The target is RimK, the bacterial enzyme that adds glutamates to ribosomal protein S6; the chain shown may be only one domain of it.

Target sequence: MKDLTTQTGIIVKCSKTAIEFFQNAQLVDFFSALEIPKEFQDIAVEFYDLIMENDHLAALLGCRGNYDIAIQIDEVTGTMTGWHWFK

The site is mostly strand, running through A18, E20, F22, Q23 and then Q26 to S32, with a loop at N24 and A25. Loop residues S15, T17 and V76 to T79 border it, and helix residues L34 and E35 close one side. So it offers greasy side chains (L27, V28, F30), acids (E20, D29, E35) and exposed strand backbone.

The binder is an antibody Fv with two chains, VH and VL, each numbered sequentially from its own first residue.

Starting design: VH: QVQLVQSGGEVKKPGASVKVSCKASGYTYEYDDISWVRQAPGQGLEWMGWILLDNGAPNYEQKFQGRVTMTTDTSTGTAYMELRSLTSDDTAVYYCARNGLSEDSSSNYNGFDVWGQGTTVTVSS VL: DIQLTQSPDSLAVSLGERATINCKSSQSLYYDFRKKNLLAWYQQKPGQPPKLLIYWGSTRESGVPDRFSGSGSGTDFTLTISSLQAEDVAVYYCQQTYKRRRTFGGGTKVDIK

Here is the predicted structure of the unmutated complex.
């Protein structure tokens, strides 16, 4: 599992089913795989990585079949702001 | 034992500002958050925002964005909430509260186990 | 935004009888990674701050009498007072702790019949 530190010093930890946000070692927010768009919940397998896309946090979600999804997450609110196909 | 002690009640005119203090006494963790919750007369509880006690960035409810400022003074263990441009709709009891103690880093999810006594703010012309 | 709907708005129960309060969430409050239902219950008496009764859906806060219990999961939660006492006359609130932006239910007033 990969850790990522944002510009504001938030540590983001990726697990298979959740993205967790830590400040001063305290869990301050999370994004659960259960919060992805409903149409993807039947094909989603697991989160596997974190990237920065133009200074925006994205979690990479492995899916059944041959394509993945980048879930864009606001590091302040822990909510999805968008998504796109990844590859 | 942790206590949250708030500043005294205030009467304000429309357009004024109010600044409520919340002093933590006893044992506290620097990573505890302080939430501010208000309750208008005869109404339910309304969450206003939170700030980490150790000088973290505040997070405000959208309704209050632009009119509220939450700060801390780590040397005194005191949190502050300032609400500007008051109207009669801001008449309420204002509480500070913190999350429960953590055995791990998930304490933010234990609910508010300690509450201040409340500060009554009355806005009248 | 996570909305919480409490029912009923008010409830009258005879001393020693059971009071049941419901809270329904607009989305699941189950955090499966940590296996917690992120819902809390509070009691508020007139002129007092709220008092935490239950967190994580069903865990009783220290010092809360055994007659208070929380149950449910996901979107549907219940606070039960198994044998209502005179000191239990209060307004009860649920609160979601799933997101950093907390929200409260509208409250349920419990009175003695």
């Amino acid at each position: 599992m990969k850790d990522l530190t944002t510009q504001t010093g938030i540590i983001v930890k990726c697990s298979k089913t959740a993205i967790e946000f830590f400040q001063n070692a305290q869990l301050v927010d999370f994004f659960s795989a259960l919060e992805i768009p409903k149409e993807f919940q039947d094909i989603a397998v697991e989160f596997y990585d974190l990237i920065m896309e133009n200074d925006h946090l994205a979690a990479l979600l492995g899916c059944r079949g041959n394509y993945d999804i980048a879930i864009q997450i606001d590091e302040v609110t822990g909510t999805m702001t968008g998504w796109h196909w990844f590859k | 034992q942790v206590q949250l002690v708030q500043s005294g009640g205030e009467v304000k005119k429309p357009g004024a500002s109010v600044k409520v203090s919340c002093k933590a006494s006893g044992y506290t963790y620097e990573y505890d958050d302080i939430s501010w919750v208000r309750q208008a007369p005869g109404q339910g509880l309304e969450w206003m925002g939170w700030i980490l006690l150790d000088n973290g960035a505040p997070n405000y409810e959208q309704k209050f964005q632009g009119r509220v400022t939450m700060t801390t003074d780590t040397s005194t263990g005191t949190a502050y909430m300032e609400l500007r441009s008051l109207t009669s709709d801001d008449t309420a009891v204002y509480y500070c509260a913190r999350n429960g103690l953590s055995e791990d880093s998930s304490s933010n999810y234990n609910g508010f186990d300690v509450w201040g006594q409340g500060t009554t703010v009355t806005v009248s012309s | 935004d996570i909305q919480l709907t409490q029912s009923p708005d008010s409830l009258a129960v005879s001393l020693g009888e059971r009071a049941t309060i419901n809270c329904k969430s607009s989305q699941s409050l189950y955090y499966d990674f940590r296996k917690k239902n992120l819902l809390a219950w509070y009691q508020q008496k007139p002129g007092q701050p709220p008092k935490l009764l239950i967190y994580w859906g069903s865990t009783r806060e220290s010092g809360v009498p055994d007659r208070f219990s929380g149950s449910g999961s996901g979107t549907d939660f219940t606070l039960t007072i198994s044998s209502l006492q005179a000191e239990d006359v209060a307004v009860y609130y649920c609160q979601q702790t799933y997101k950093r932006r907390r929200t409260f239910g509208g409250g349920t007033k419990v009175d003695i019949k």

At the start, VH lies over target N24 to F30, mainly through CDR-H3. VL covers A18, E20, F30 and E35 through CDR-L1 and CDR-L3. Structures and outcomes alike are computed by a prediction model that scores the interface, and no experiment has confirmed them. Each candidate is compared with the reference, the best design so far.

What happens with S to L at position 105 in CDR-H3 of VH, where the serine's backbone hydrogen-bonds to the backbone of target L27?

Result: the calculation sees about an even match, and the reference stays. L105 loses that backbone bond and only grazes A25, Q26 and L27. The contacts don't explain why this costs nothing.

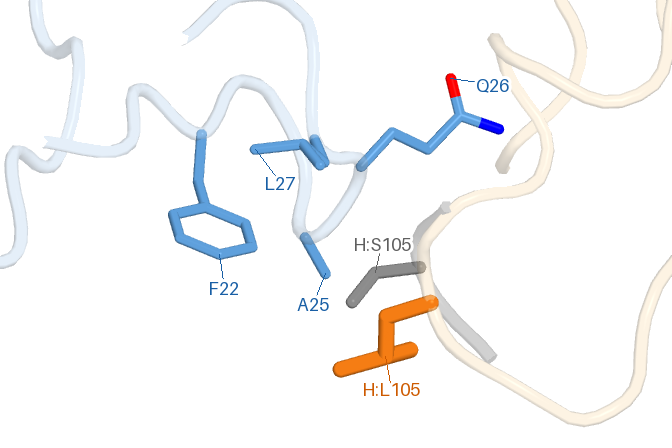
S to L at position 105 of VH, with the old side chain gray, the new one orange and target residues F22, A25, Q26 and L27 blue. In every panel, a dashed line is a polar contact in that particular model; the description keeps to bonds found in a majority of the models.

Now take Y to L at position 109 of VH, further along CDR-H3, where the tyrosine rests against target L27 and F30. Does a smaller side chain serve?

Result: this candidate is a better predicted binder and becomes the reference. L109 still touches L27 and F30. Nearby, the side chains of S105 and N108 now hydrogen-bond to the backbone of A25 and V28, and S106 meets L27. A likely reason is that compact, nonpolar leucine suits this greasy patch.

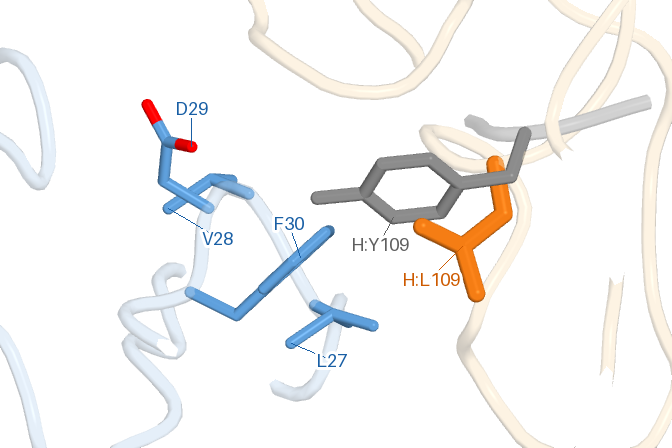
Y to L at position 109 of VH, with target residues L27, V28, D29 and F30.

What if three edits arrive together: S to R at position 106 and S to E at position 107 in CDR-H3 of VH, and Y to W at position 98 in CDR-L3 of VL?

Result: the candidate comes out behind in the prediction, so the reference stays. W98 keeps the tyrosine's contacts with target F30 and E35, including a hydrogen bond to E35, and adds S32. In VH, S107's bond to Q26 goes, as do the bonds from S105 and N108 to the backbone of A25 and V28. Those losses may outweigh the gain, but no single edit can be blamed.

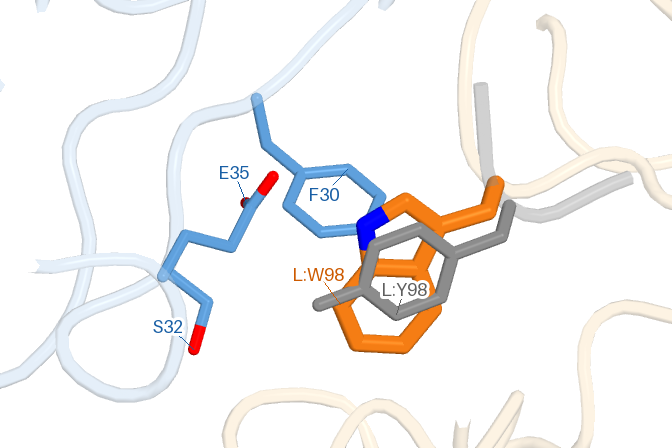
Y to W at position 98 of VL, with target residues F30, S32 and E35.

Consider three gentler edits: Y to F at position 31 in CDR-H1 of VH, S to T at position 106 in CDR-H3 of VH, and S to T at position 28 in CDR-L1 of VL. Do such small changes matter?

Result: predicted affinity is higher, and all three edits enter the reference. F31 gives up a faint contact with target N24 and Q26, T106 stays against L27, and T28 touches nothing steadily. VH D32 now meets Q26, while S107 loses its bond there and VL R34 leaves L27. The contacts don't show which edit helps.

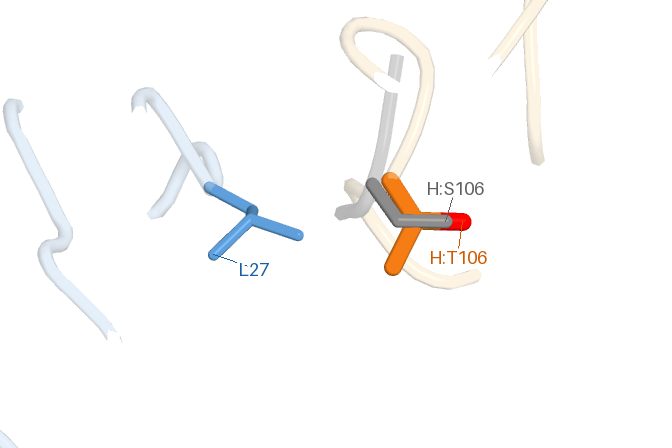
S to T at position 106 of VH, with target residue L27.

Can CDR-H3 of VH carry more aromatic bulk, with S to Y at position 105 and L to F at position 109?

Result: the pair is disfavored by the calculation, and the reference stays. Y105 keeps its backbone bond with target L27 but loses the serine's bond to the backbone of A25 and its contact with Q26. F109 still touches L27 and F30, yet T106 leaves L27 and N108 drops its bond to the backbone of V28. The added size may disturb the loop, though the pair doesn't say which edit matters.

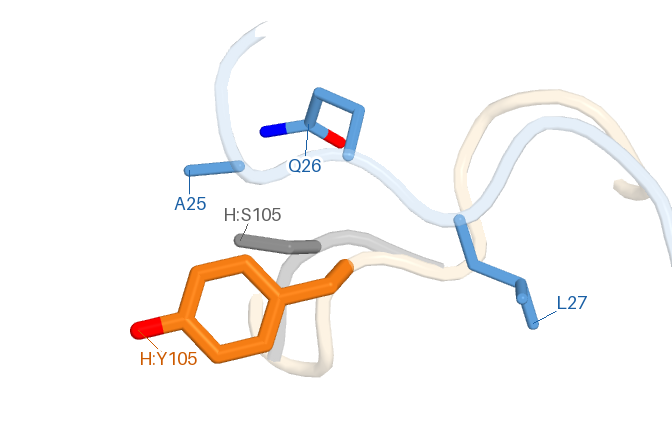
S to Y at position 105 of VH, with target residues A25, Q26 and L27.

How about D to Y at position 32 in CDR-H1 and S to R at position 107 in CDR-H3, both in VH?

Result: this is a poorer predicted binder, and the reference stays. Y32 trades target Q26 for N24, while R107 gains a hydrogen bond to Q26. Against that, N108 loses its hold on V28, and VL D32 loses a bond to S32. One new polar bond perhaps doesn't repay those losses; the two edits remain unseparated.

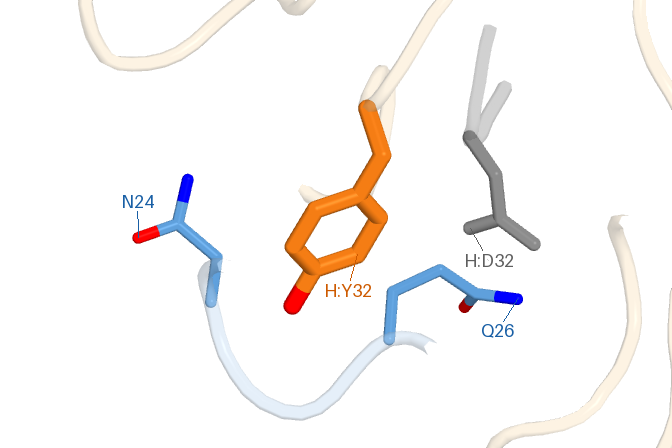
D to Y at position 32 of VH, with target residues N24 and Q26.

Next come two larger aromatics: L to F at position 52 in CDR-H2 of VH, and Y to W at position 98 in CDR-L3 of VL. What does the pair do?

Result: it is predicted to strengthen binding, and both edits are carried forward. F52 keeps target Q23 and V28 and exchanges Q26 for N24. W98 holds F30 and E35 and adds S32, although VL Y31 gives up contacts with E20 and S32. Greater aromatic surface is a plausible reason, with the credit still shared.

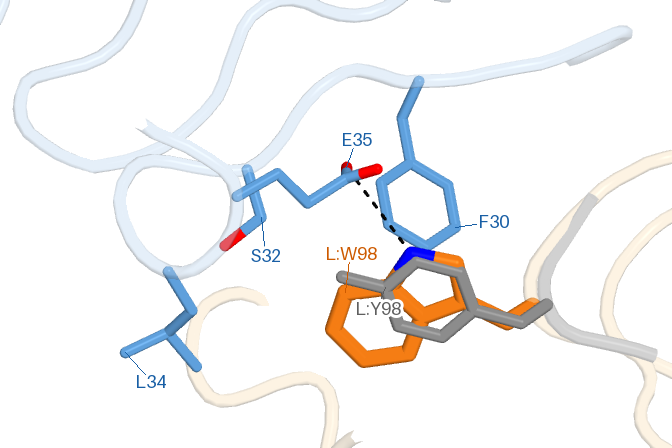
Y to W at position 98 of VL, with target residues F30, S32, L34 and E35.

Is the side chain of N55 in CDR-H2 of VH needed? It hydrogen-bonds to target N24, and the edit is N to G at position 55.

Result: the prediction barely distinguishes the two designs, and the reference stays. G55 touches nothing steadily, and F52 also leaves N24. This polar contact at the rim is probably worth little in the model.

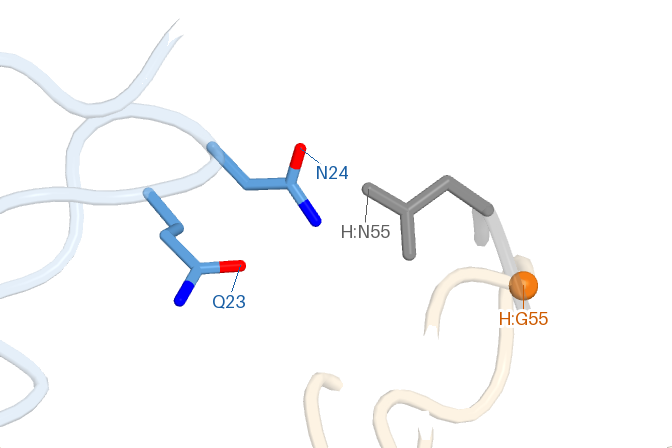
N to G at position 55 of VH, with target residues Q23 and N24.

What if three adopted edits are undone at once: F to L at position 52 and T to S at position 106 in VH, and W to Y at position 98 in VL?

Result: the candidate is predicted to weaken binding, and the reference stays. L52 loses target N24, S106 keeps L27, and Y98 loses S32 while holding F30 and E35. VL Y31 regains E20 and S32, but T28 leaves L34. Less aromatic surface may contribute, but three edits are mixed here.

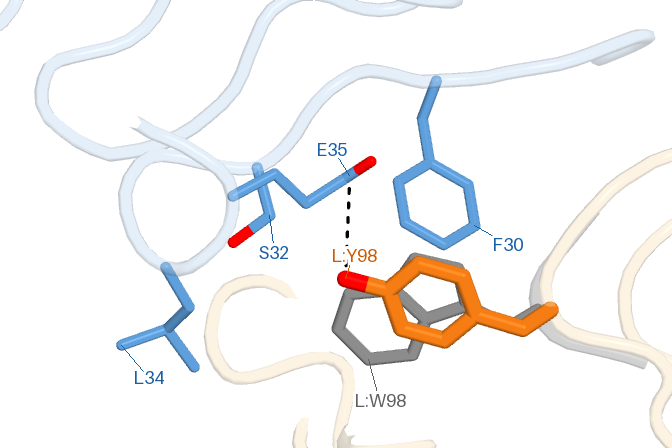
W to Y at position 98 of VL, with target residues F30, S32, L34 and E35.

And W to Y at position 98 of VL on its own?

Result: predicted affinity is lower, so the reference keeps its tryptophan. Y98 retains target F30 and the hydrogen bond to E35 but loses S32, and T28 again leaves L34. With one edit, the reading is cleaner: the larger aromatic ring probably covers this patch better.

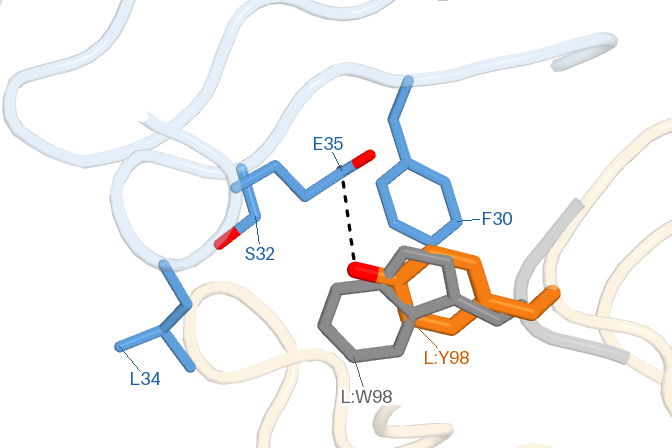
W to Y at position 98 of VL as a single edit, with target residues F30, S32, L34 and E35.

Next door in CDR-L3, K99 of VL forms a salt bridge with target E35 and hydrogen-bonds to the backbone of F30 and G78. What follows from K to N at position 99?

Result: the edit is disfavored by the calculation, and the reference stays. N99 makes no steady contact, so all those bonds vanish. The natural inference is charge and reach: asparagine is neutral and shorter, and cannot form a salt bridge with E35.

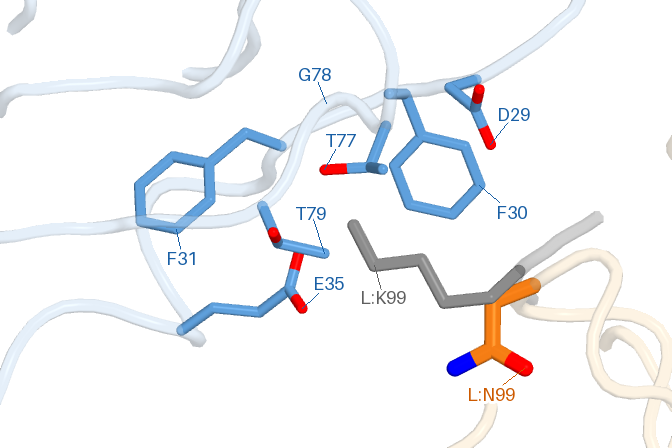
K to N at position 99 of VL, with target residues D29, F30, F31, E35, T77, G78 and T79.

S to Y at position 105 of VH returns, this time alone. Does it change the prediction?

Result: hardly at all, and the reference stays. Y105 gives up the serine's bond to the backbone of target A25 but touches A25 and Q26, and its backbone bond with L27 survives. The new contacts perhaps balance the lost bond.

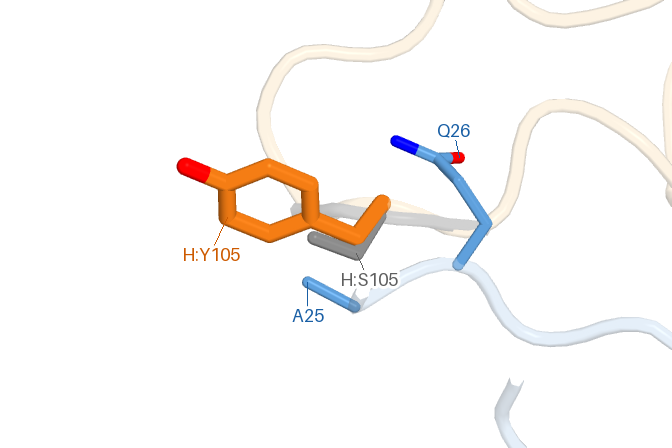
S to Y at position 105 of VH, with target residues A25 and Q26.

What of F to L at position 52 and T to S at position 106 in VH, joined by Y to N at position 31 in CDR-L1 of VL?

Result: the candidate comes out far behind in the prediction, and the reference stays. The model no longer places the binder reliably, so new contacts can't be read. In the reference, VL Y31 touches target A18 and F30 and hydrogen-bonds to E20. Asparagine lacks the aromatic ring, a possible factor, but the edits are not separated.

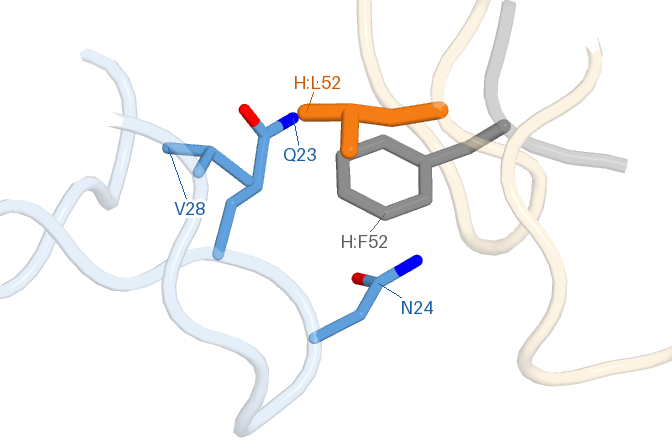
F to L at position 52 of VH, laid onto the earlier design's pose, with target residues Q23, N24 and V28.

Suppose Y to N at position 31 of VL comes with D to Y at position 32 of VH and R to M at position 100 in CDR-L3 of VL?

Result: this is a far poorer predicted binder, and the reference stays. Again the placement is too uncertain to interpret. At stake are D32's contact with target Q26, Y31's contacts, and a hydrogen bond from R100's backbone to D29. Methionine also removes a positive charge near acidic D29, which may hurt, but the blame is shared.

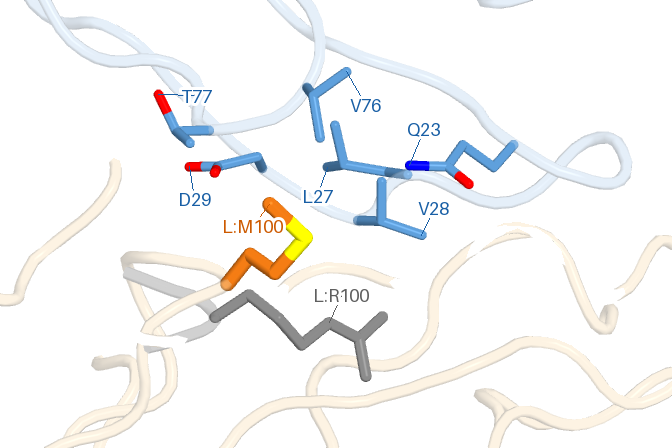
R to M at position 100 of VL, with target residues Q23, L27, V28, D29, V76 and T77.

Can the interface absorb L to G at position 109 of VH, L to I at position 38 in CDR-L1 of VL, and R to Q at position 100 of VL?

Result: binding is predicted to weaken greatly, and the reference stays. The model offers no trustworthy arrangement to examine. In the reference, L109 covers target L27 and F30, and L38 also touches F30. Glycine has no side chain to fill that greasy patch, a likely but unisolated contributor.

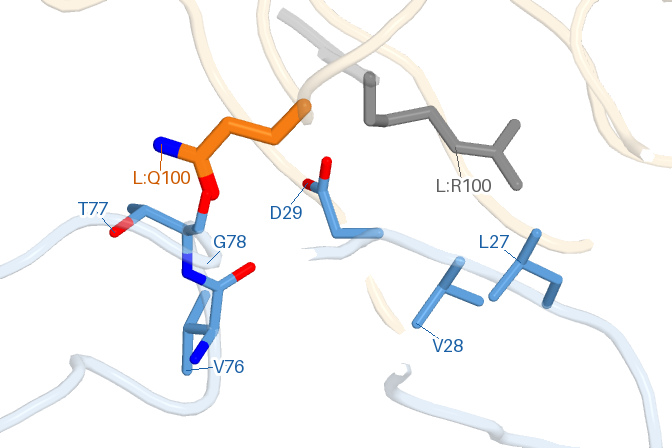
R to Q at position 100 of VL, laid onto the earlier design's pose, with target residues L27, V28, D29, V76, T77 and G78.

What about N to L at position 59 in CDR-H2 and N to G at position 108 in CDR-H3 of VH, with F to W at position 33 in CDR-L1 of VL?

Result: the candidate is a poorer predicted binder, and the reference stays. L59 adds only a faint touch at target T77. G108 loses the side-chain bond to the backbone of V28, though its own backbone now bonds with L27. W33 keeps S15 and E20 but loses A18, and VH W50 leaves V28. Lost contact around V28 may explain part of this, without singling out an edit.

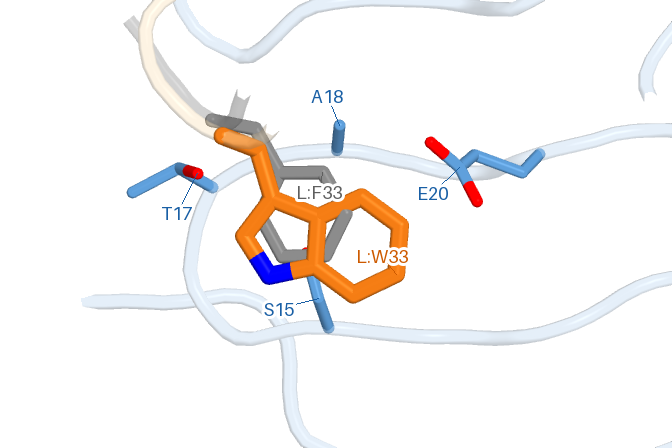
F to W at position 33 of VL, with target residues S15, T17, A18 and E20.

Finally for VL Y31, what does Y to L at position 31 do alone?

Result: predicted affinity is far lower, and the reference stays. L31 keeps target F30 but loses A18 and the hydrogen bond to E20. Leucine is neither aromatic nor able to make that bond, which probably matters here.

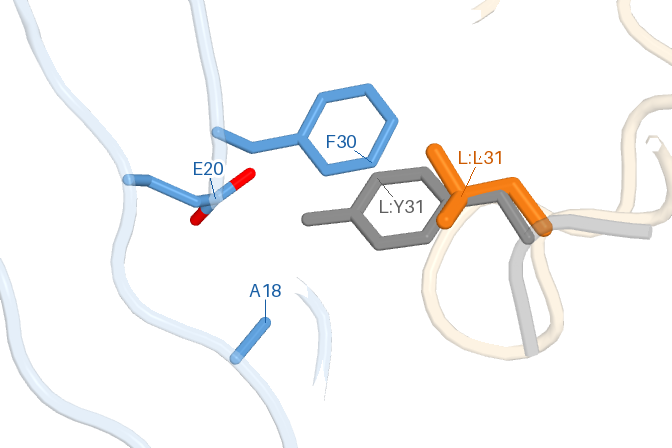
Y to L at position 31 of VL, with target residues A18, E20 and F30.

The overall best is therefore the reference set by the paired edits L to F at position 52 of VH and Y to W at position 98 of VL. It also carries F31, T106 and L109 in VH and T28 in VL, and is predicted to be a far better binder than the starting design.

Final design: VH: QVQLVQSGGEVKKPGASVKVSCKASGYTYEFDDISWVRQAPGQGLEWMGWIFLDNGAPNYEQKFQGRVTMTTDTSTGTAYMELRSLTSDDTAVYYCARNGLSEDSTSNLNGFDVWGQGTTVTVSS VL: DIQLTQSPDSLAVSLGERATINCKSSQTLYYDFRKKNLLAWYQQKPGQPPKLLIYWGSTRESGVPDRFSGSGSGTDFTLTISSLQAEDVAVYYCQQTWKRRRTFGGGTKVDIK

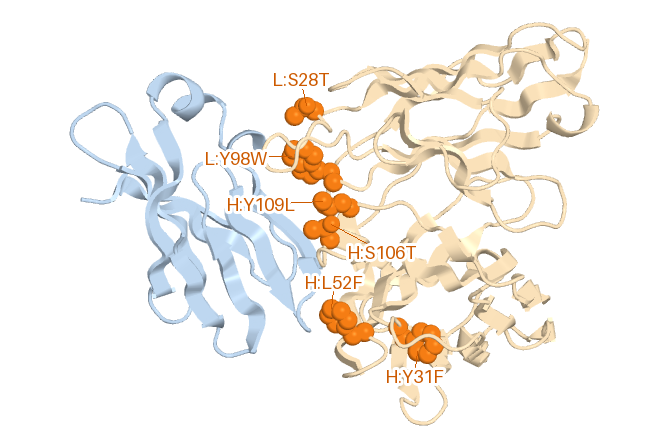
The whole final complex, target pale blue and binder pale orange, with side chains that differ from the start shown as orange spheres.

What does this target want from a binder? The predictions favor three VL anchors most clearly, because single edits test them. Position 31 wants tyrosine, an aromatic that also bonds to target E20. Position 98 wants tryptophan over F30, S32 and E35. Position 99 wants a long, positive side chain such as lysine to pair with E35.

In VH, position 109 favors leucine against L27 and F30 over tyrosine; phenylalanine and glycine appear only in weaker combinations. Phenylalanine at 52 and threonine at 106 belong to the best design, but their separate value is unproven. Positions 105 and 55 look tolerant: leucine or tyrosine at 105, and glycine at 55, change little when tried alone.

The predictions advise against removing the ring at VL 31 or the charge at VL 99. Caution also fits changes to VH D32 and N108 and VL F33, L38 and R100, which fail only in company, so their own effects remain open.